Student: The target is an ArnR1-like winged helix-turn-helix domain-containing protein from unclassified Nitrososphaerota. Its site spans helices, loops and part of a strand.

Target sequence: MNPRSRTDIAAQILQAASESITRTSAMYNAFVSYDQLKEYLTILTENGLLEYDRQLQTYRTTEKGLMFVRAYHDPEKHLVKMPQ

Starting antibody Fv: VH: EVQLQESGPSLVKPSQTLSLTCSVTGDDITRNFWSWIRKFPGNKLEYMGYINFGGDTNYHPSLKSRISITRDTSKNQYYLQLNSVTTEDTATYYCASFPKSVWGAGTTVTVSS VL: DIVLTQSPATLSVTPGDSVSLSCRASQSVERELHWYQQKSHESPRLLIKYVSQSVSGIPSRFSGSGSGTDFTLSINSVETEDFGMYFCQQTFPRQSTFGGGTKLEIK

Folding the sequences together gives this model.
Amino acid sequence: MNPRSRTDIAAQILQAASESITRTSAMYNAFVSYDQLKEYLTILTENGLLEYDRQLQTYRTTEKGLMFVRAYHDPEKHLVKMPQ
Amino acid sequence: EVQLQESGPSLVKPSQTLSLTCSVTGDDITRNFWSWIRKFPGNKLEYMGYINFGGDTNYHPSLKSRISITRDTSKNQYYLQLNSVTTEDTATYYCASFPKSVWGAGTTVTVSS
Amino acid sequence: DIVLTQSPATLSVTPGDSVSLSCRASQSVERELHWYQQKSHESPRLLIKYVSQSVSGIPSRFSGSGSGTDFTLSINSVETEDFGMYFCQQTFPRQSTFGGGTKLEIK
Repeated sequence: MNPRSRTDIAAQILQAASESITRTSAMYNAFVSYDQLKEYLTILTENGLLEYDRQLQTYRTTEKGLMFVRAYHDPEKHLVKMPQ
Repeated sequence: EVQLQESGPSLVKPSQTLSLTCSVTGDDITRNFWSWIRKFPGNKLEYMGYINFGGDTNYHPSLKSRISITRDTSKNQYYLQLNSVTTEDTATYYCASFPKSVWGAGTTVTVSS
Repeated sequence: DIVLTQSPATLSVTPGDSVSLSCRASQSVERELHWYQQKSHESPRLLIKYVSQSVSGIPSRFSGSGSGTDFTLSINSVETEDFGMYFCQQTFPRQSTFGGGTKLEIK
């Protein structure tokens, strides 16, 4: 099996966070190291694909993030790339 | 409301396979991750493993050679299979959803000849 | 494996006392530390999540503190309904573990 790309991992996190999730749930779903997860959550949040609720300490995929996930799964579109 | 309910045998003979079902209502098992936990006599809890959103599993290292967690998304159920049981596997088995922290009532399984 | 050591194993108190239960991790679990209560013949009940976050429906007399490896559950003015077992759980990394428990009993 081929290793997951950064875009693959981002899509998995965004799809899991379509209903608000904690960092724990993201960790258990994405199968990356804890340091890598923190990096993904930071990048996705800074790029507006994910939003963080400080009161609940949860992450939720934004409308922009849902569009990213739809494009990722569309066989007729060019492969989307995780922002840096 | 989310509800989880365990089902399966209450008595299993040594060397056999323990098979349990968790029936989930009020939530979709393809979202988040779903766990099996057991409580031994003497009140020790063990996190056995989980199945996640994508159907991937992760198991307690001491159980990895004989545990399997699977699911049937059409029935909204997930399953525990524990092979080659011994009397040391006698415990109350729980299914649970995290982070919502919803637990089934638990089912006591005795391993005895 | 991350070992969680709870102390004391048993805590005998009179209703109205304030108590602290300790959970020590063998290595840092960051803030991935949660507290449960389990009464006889019941499933575990989440009291405190992520070290110190309150949980809906849990009385405010329960609070948590700590970080890294040392964590405390505090019960301010114990009530008769609070007697039972208390467990800590860590969820860092993907190999969650539980502590051995503290039994809170009437003196």

Tutor: Structures and outcomes here are computed predictions, not measurements. H: and L: mark the antibody's heavy and light chains, each numbered sequentially; unprefixed residues are the target's.

Student: H:Asp56 rests against Phe31, and L:Ser96 grazes Tyr28. Would H:Asp56→Gly with L:Ser96→Phe be preferred over the start?

Tutor: No, the start is predicted to bind better and remains the running best. No reliable pose emerges; lost packing or crowding near Tyr28 might be responsible.

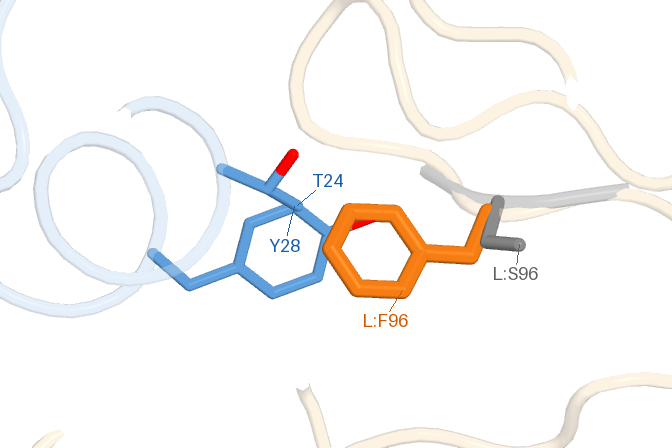
L:Ser96→Phe overlaid near Thr24 and Tyr28, with the old side chain gray, the new orange and the target blue. Here and below, any dashes link polar atoms that lie close in one sampled model; only those that persist from model to model count as bonds in the text.

Student: H:Phe33 lies against Ser25 and Tyr28. How would you classify the effect of H:Phe33→Ser?

Tutor: Decreased predicted binding, with an uncertain pose. Serine is probably too small to cover that surface.

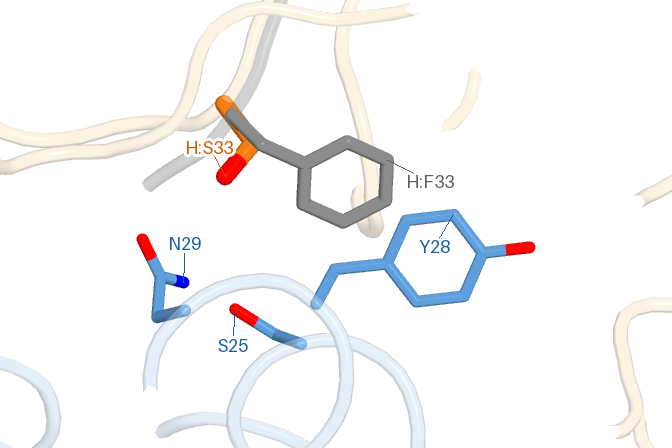
H:Phe33→Ser overlaid near Ser25, Tyr28 and Asn29.

Student: H:Phe53 touches Asn29 and hydrogen-bonds it through its backbone, L:Pro93's backbone bonds Tyr28, and L:Gln95 brushes Tyr28. Should I expect H:Phe53→His, L:Pro93→Phe and L:Gln95→Leu to change binding?

Tutor: Yes, for the worse, in the prediction. Without a dependable pose, contacts cannot explain why.

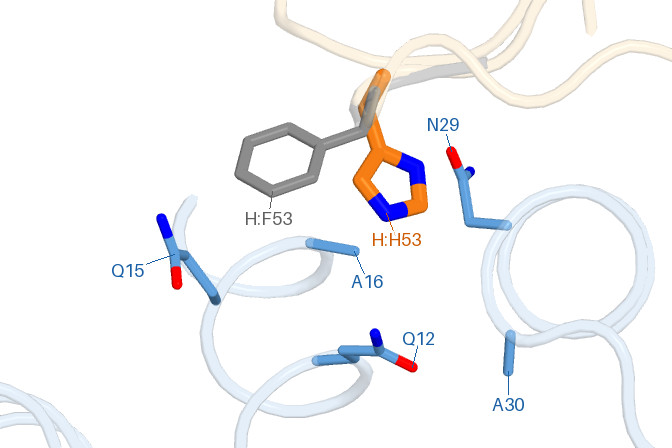
H:Phe53→His overlaid near Gln12, Gln15, Ala16 and Asn29.

Student: L:Glu32 hydrogen-bonds Thr24, and L:Gln53 bonds Gln57. Do L:Glu32→Gln and L:Gln53→Pro, with H:Phe53→His beside Asn29, reduce predicted affinity?

Tutor: Yes, they reduce it, and the modelled placement is uncertain. Proline cannot supply glutamine's side-chain hydrogen bond, which may contribute.

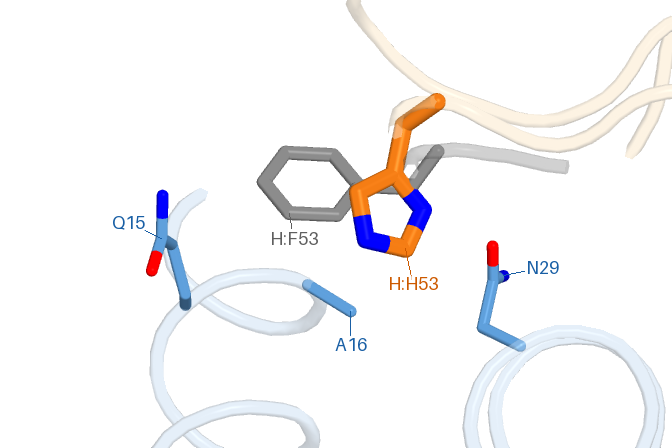
H:Phe53→His overlaid near Gln15, Ala16 and Asn29.

Student: H:Tyr50 presses on Tyr28 and hydrogen-bonds its backbone. Would H:Tyr50→Trp lose grip?

Tutor: Yes, its predicted grip loosens, with no clear pose. Tryptophan is aromatic too, but its bulk and missing hydroxyl probably fit poorly.

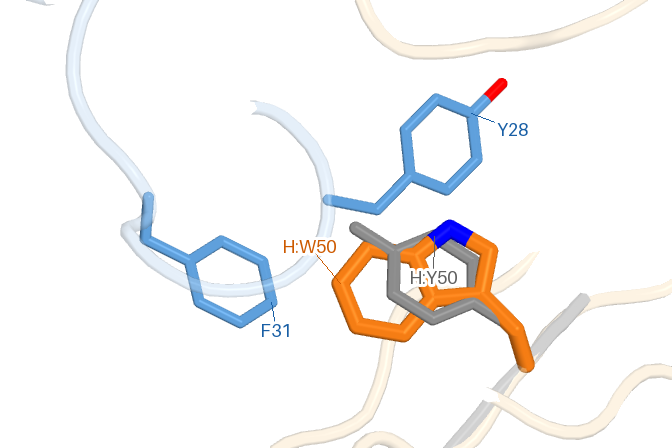
H:Tyr50→Trp overlaid near Tyr28 and Phe31.

Student: H:Arg31 forms a salt bridge with Glu19. Would H:Arg31→Pro, with H:Tyr50→Asp beside Tyr28, be preferred over the running best?

Tutor: No, the running best is predicted to bind better. The variant has no settled pose, plausibly because both a charge pair and aromatic packing go.

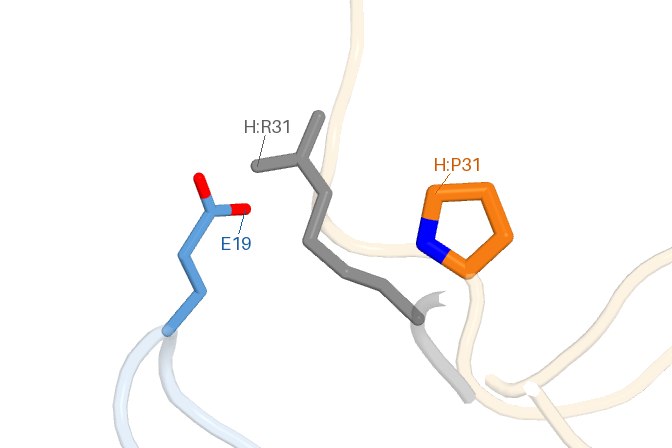
H:Arg31→Pro overlaid near Glu19.

Student: At those same Glu19 and Tyr28 contacts, how would you classify H:Arg31→Tyr with H:Tyr50→Ser?

Tutor: Decreased predicted binding, without a trustworthy pose. Tyrosine lacks arginine's charge, and serine's hydroxyl probably cannot reach Tyr28's backbone.

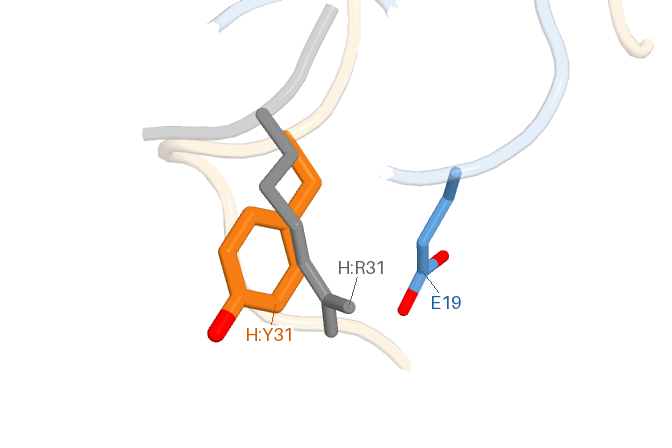
H:Arg31→Tyr overlaid near Glu19.

Student: Should I expect H:Arg31→Ser and L:Glu32→Ser, at the Glu19 and Thr24 contacts, to leave binding intact?

Tutor: Expect a change for the worse. The pose is unresolved, but both serines may be too short for those partners.

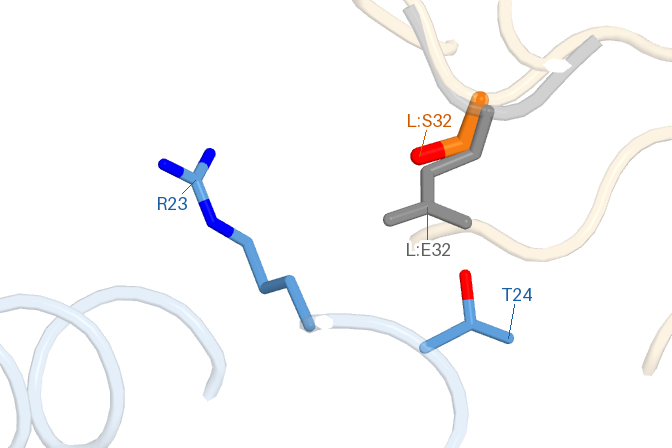
L:Glu32→Ser overlaid near Arg23 and Thr24.

Student: Does H:Tyr50→Val alone, at the Tyr28 contact, reduce affinity?

Tutor: Yes, predicted affinity falls, and placement is doubtful. With tryptophan also losing, this position seems to need tyrosine's shape and hydroxyl, beyond simple hydrophobicity.

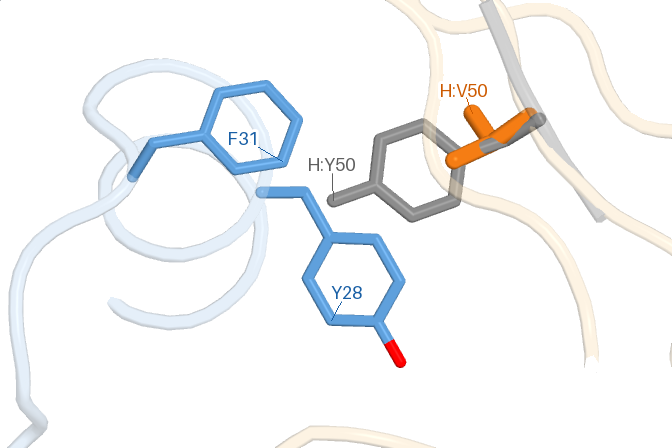
H:Tyr50→Val overlaid near Tyr28 and Phe31.

Student: H:Phe33 covers Ser25 and Tyr28, while H:Gly54 and L:Arg31 have no consistent partners. Would H:Phe33→Leu, H:Gly54→Gln and L:Arg31→Asn loosen the grip?

Tutor: No, the predicted grip tightens greatly, making this the running best. Leucine keeps both contacts, H:Gln54 has no steady partner, and L:Asn31 hydrogen-bonds Arg23. H:Phe53 reaches Ile21, while H:Phe98 and L:Glu32 replace L:Thr91 in packing against Thr24. Removing a positive charge near Arg23 may help, though no substitution is isolated.

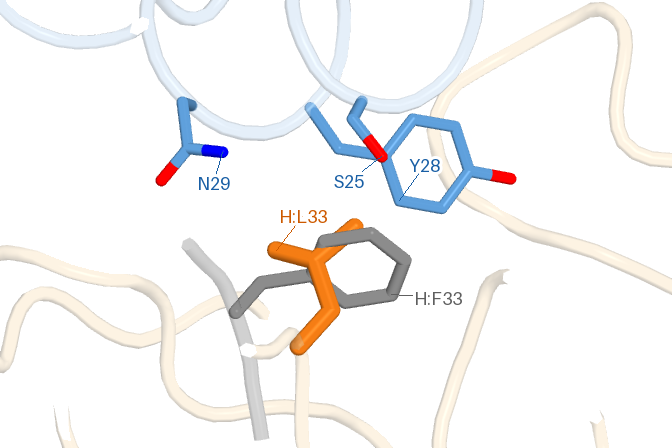
H:Phe33→Leu beside Ser25, Tyr28 and Asn29.

Student: H:Leu33 touches Ser25 and Tyr28, and L:Thr91's backbone bonds Tyr28. L:Arg94 lies against Tyr28 and Phe31, bonding the Phe31 and Val32 backbones. Would H:Leu33→Ser, L:Thr91→Asn and L:Arg94→Tyr be preferred?

Tutor: No, the running best is predicted to bind far better. No convincing pose appears, perhaps because three of Tyr28's neighbours change together.

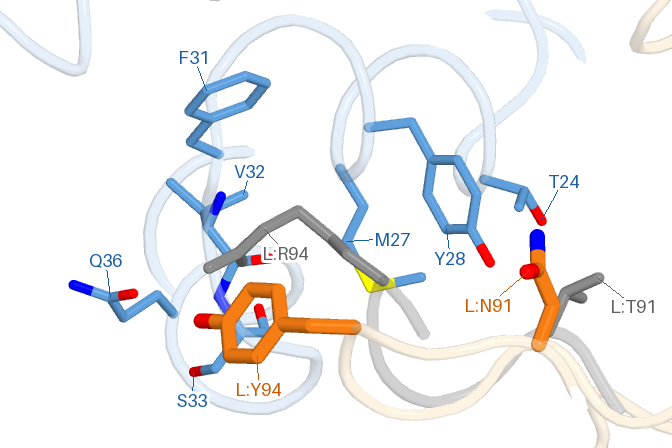
L:Arg94→Tyr and L:Thr91→Asn overlaid near Thr24, Tyr28, Phe31 and Val32.

Student: H:Phe53 now touches Ala16, Ile21 and Asn29, keeping its backbone bond to Asn29. How would you classify H:Phe53→Pro?

Tutor: Decreased predicted binding. Proline retains only the Asn29 packing, probably because it lacks both the aromatic ring's reach and a backbone NH. New contacts of H:Leu33 with Asn29 and H:Asn52 with Phe31 apparently cannot compensate.

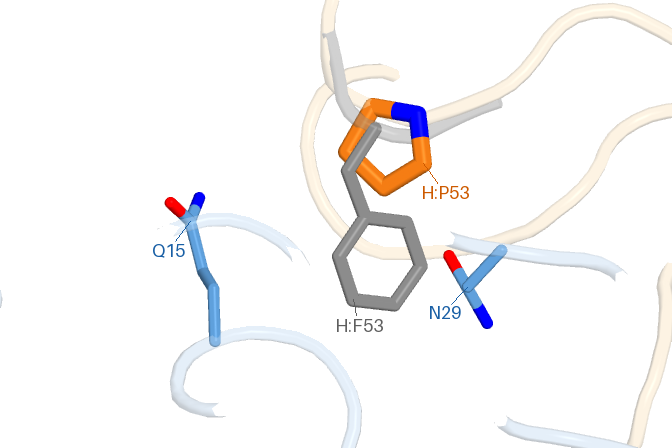
H:Phe53→Pro near Gln15 and Asn29, with the old binder overlaid on the new pose.

Student: H:Leu33, H:Tyr50 and L:Arg94 all touch Tyr28, the latter two also Phe31. Should I expect H:Leu33→Phe, H:Tyr50→Arg and L:Arg94→Gly to change binding?

Tutor: Yes, the prediction is far worse, with no reliable pose. Stripping away arginine's side chain and replacing tyrosine with a charge probably disrupts packing around both target rings.

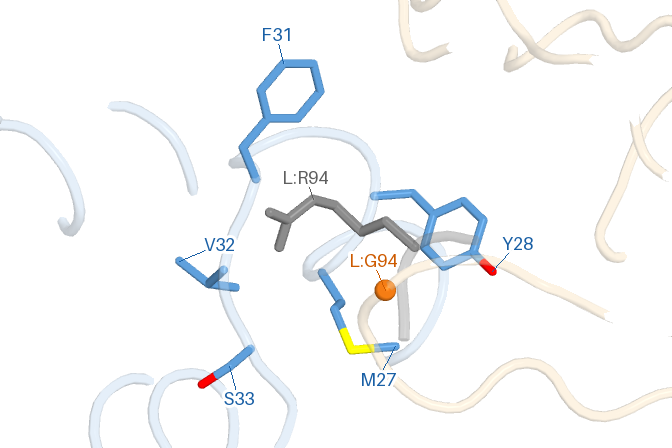
L:Arg94→Gly overlaid near Met27, Tyr28, Phe31 and Val32.

Student: L:Glu32 now salt-bridges Arg23, hydrogen-bonds Thr24 and rests against Thr24 and Tyr34. Does L:Glu32→Asp reduce affinity?

Tutor: No, it raises predicted affinity and is carried forward. Aspartate keeps the Arg23 and Thr24 contacts but leaves Tyr34. L:Glu30 gains bonds to Arg23 and Tyr34, and L:Pro93 meets Met27. The shorter acid may make room for L:Glu30, outweighing lost Ile21 packing and lost hydrogen bonds from L:Tyr50 to Thr24 and L:Pro93 to Tyr28.

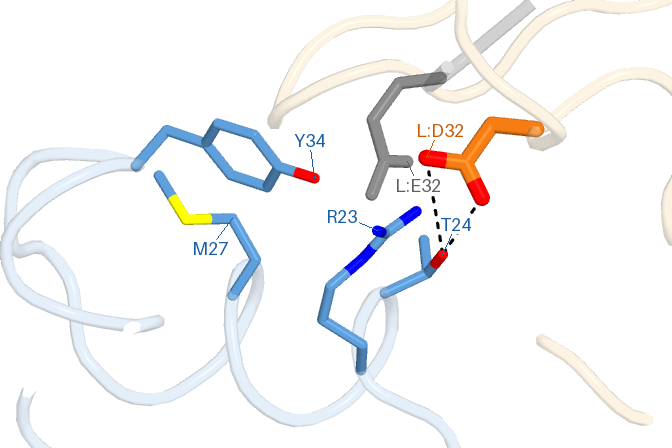
L:Glu32→Asp beside Arg23, Thr24, Met27 and Tyr34.

Student: H:Leu33 contacts Ser25 and Tyr28; L:Pro93 contacts Met27 and Tyr34. Would H:Leu33→Phe with L:Pro93→Asn lose grip?

Tutor: No, the predicted grip tightens greatly, and both are kept. Phenylalanine additionally covers Asn29, and L:Asn93's backbone bonds Tyr28. H:Asn32 gains hydrogen bonds to Ser25 and Asn29, and H:Tyr47 meets Tyr28, although H:Asn52 loses its Tyr28 bond and H:Phe98 leaves Thr24 and Tyr28. The loops may seat better, but this step cannot separate the substitutions.

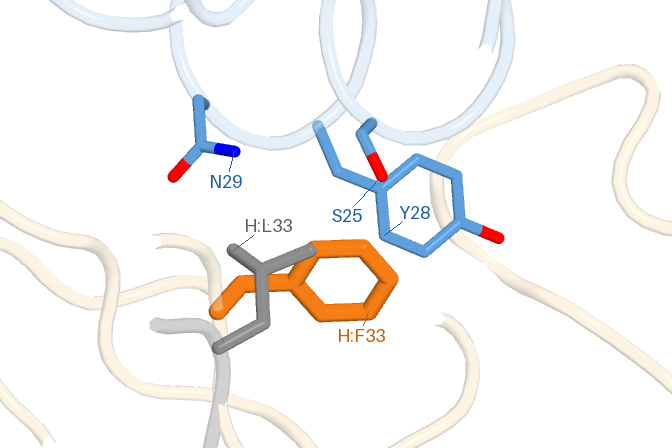
H:Leu33→Phe beside Ser25, Tyr28 and Asn29.

Student: H:Asn52 bonds Asn29's backbone and nestles against Asn29 and Phe31. Would H:Asn52→Tyr be preferred?

Tutor: No, the running best is predicted to bind far better. The variant cannot be placed reliably; a large ring probably overfills a space suited to a small amide.

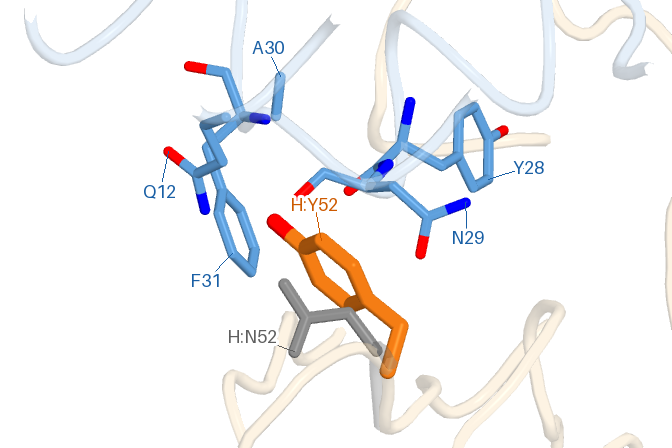
H:Asn52→Tyr overlaid near Tyr28, Asn29 and Phe31.

Student: L:Tyr50 covers Thr22 and Arg23 and hydrogen-bonds Thr24; L:Phe92 touches Tyr34. How would you classify L:Tyr50→Ser with L:Phe92→Arg?

Tutor: Greatly decreased predicted binding, with an unresolved pose. Losing either aromatic contact could explain it.

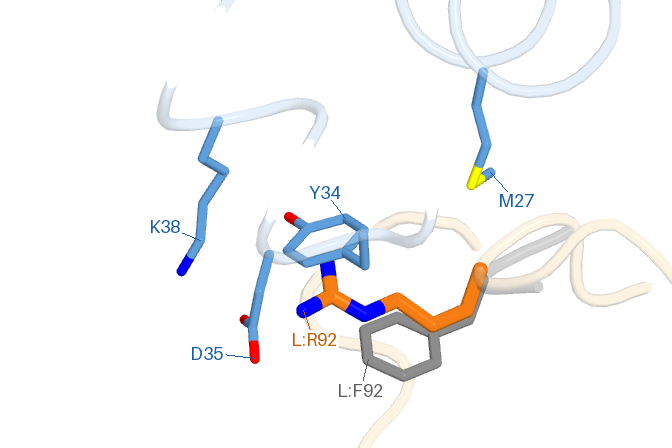
L:Phe92→Arg overlaid near Met27, Tyr34, Asp35 and Lys38.

Student: H:Arg31 pairs with Glu19, and H:Asp56 touches Phe31. L:Arg94 spans Met27, Tyr28 and Phe31, bonding Val32's backbone. Should I expect H:Arg31→Glu, H:Asp56→Met and L:Arg94→Met to leave binding intact?

Tutor: Expect a large change for the worse. Neither new heavy-chain residue holds a contact, and L:Met94 keeps only Met27. Other contacts with Ser25, Tyr28 and Gln12 disappear too. Glutamate may repel Glu19, and methionine cannot replace arginine's hydrogen bond.

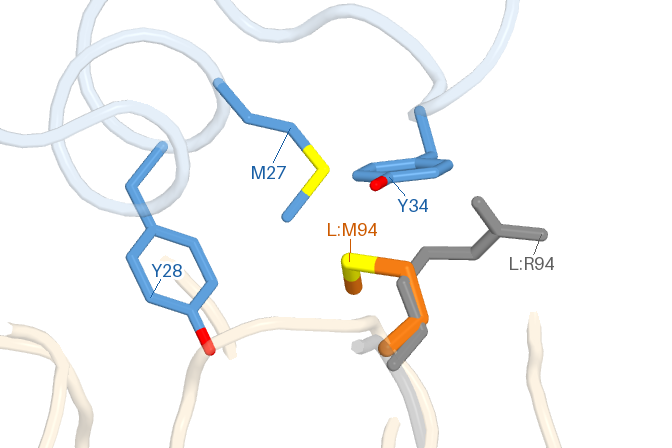
L:Arg94→Met near Met27, Tyr28 and Tyr34, with the old binder overlaid on the new pose.

Student: Which design is best overall?

Tutor: The one carrying H:Gly54→Gln, L:Arg31→Asn, L:Glu32→Asp and L:Pro93→Asn, with H:Phe33 restored. It is predicted to bind far better than the start, through a confidently modelled interface.

Final sequence: VH: EVQLQESGPSLVKPSQTLSLTCSVTGDDITRNFWSWIRKFPGNKLEYMGYINFQGDTNYHPSLKSRISITRDTSKNQYYLQLNSVTTEDTATYYCASFPKSVWGAGTTVTVSS VL: DIVLTQSPATLSVTPGDSVSLSCRASQSVENDLHWYQQKSHESPRLLIKYVSQSVSGIPSRFSGSGSGTDFTLSINSVETEDFGMYFCQQTFNRQSTFGGGTKLEIK

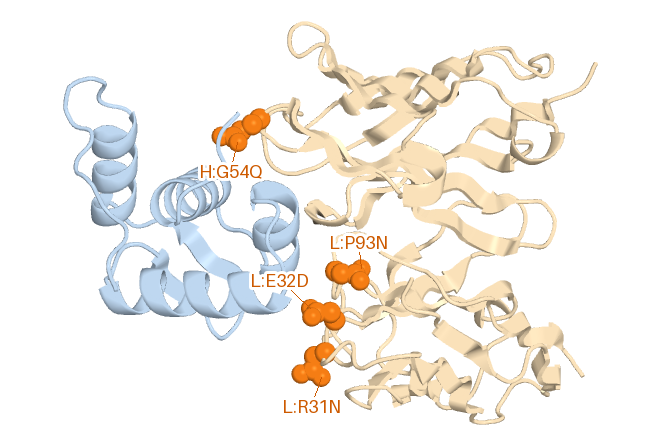
The final complex, with the target pale blue, the binder pale orange and side chains differing from the start as orange spheres.

Student: What does this target want from a binder?

Tutor: The predictions favor enclosing Tyr28, Asn29 and Phe31 with a large hydrophobic side chain at H:33, tyrosine at H:50, compact asparagine at H:52 and phenylalanine at H:53. Beside Arg23, they favor the shorter acid, aspartate, at L:32.

Evidence from combined substitutions is less certain, but supports H:Arg31 facing Glu19, L:Arg94 reaching Val32's backbone, aromatics at L:50 and L:92, and asparagines at L:31 and L:93. H:Gln54 also hydrogen-bonds Gln12 in the final model.

The predictions argue against shrinking H:33 to serine, replacing H:Tyr50, putting a bulky ring at H:52 or placing proline at H:53, and more tentatively against like charges facing Glu19 or Arg23.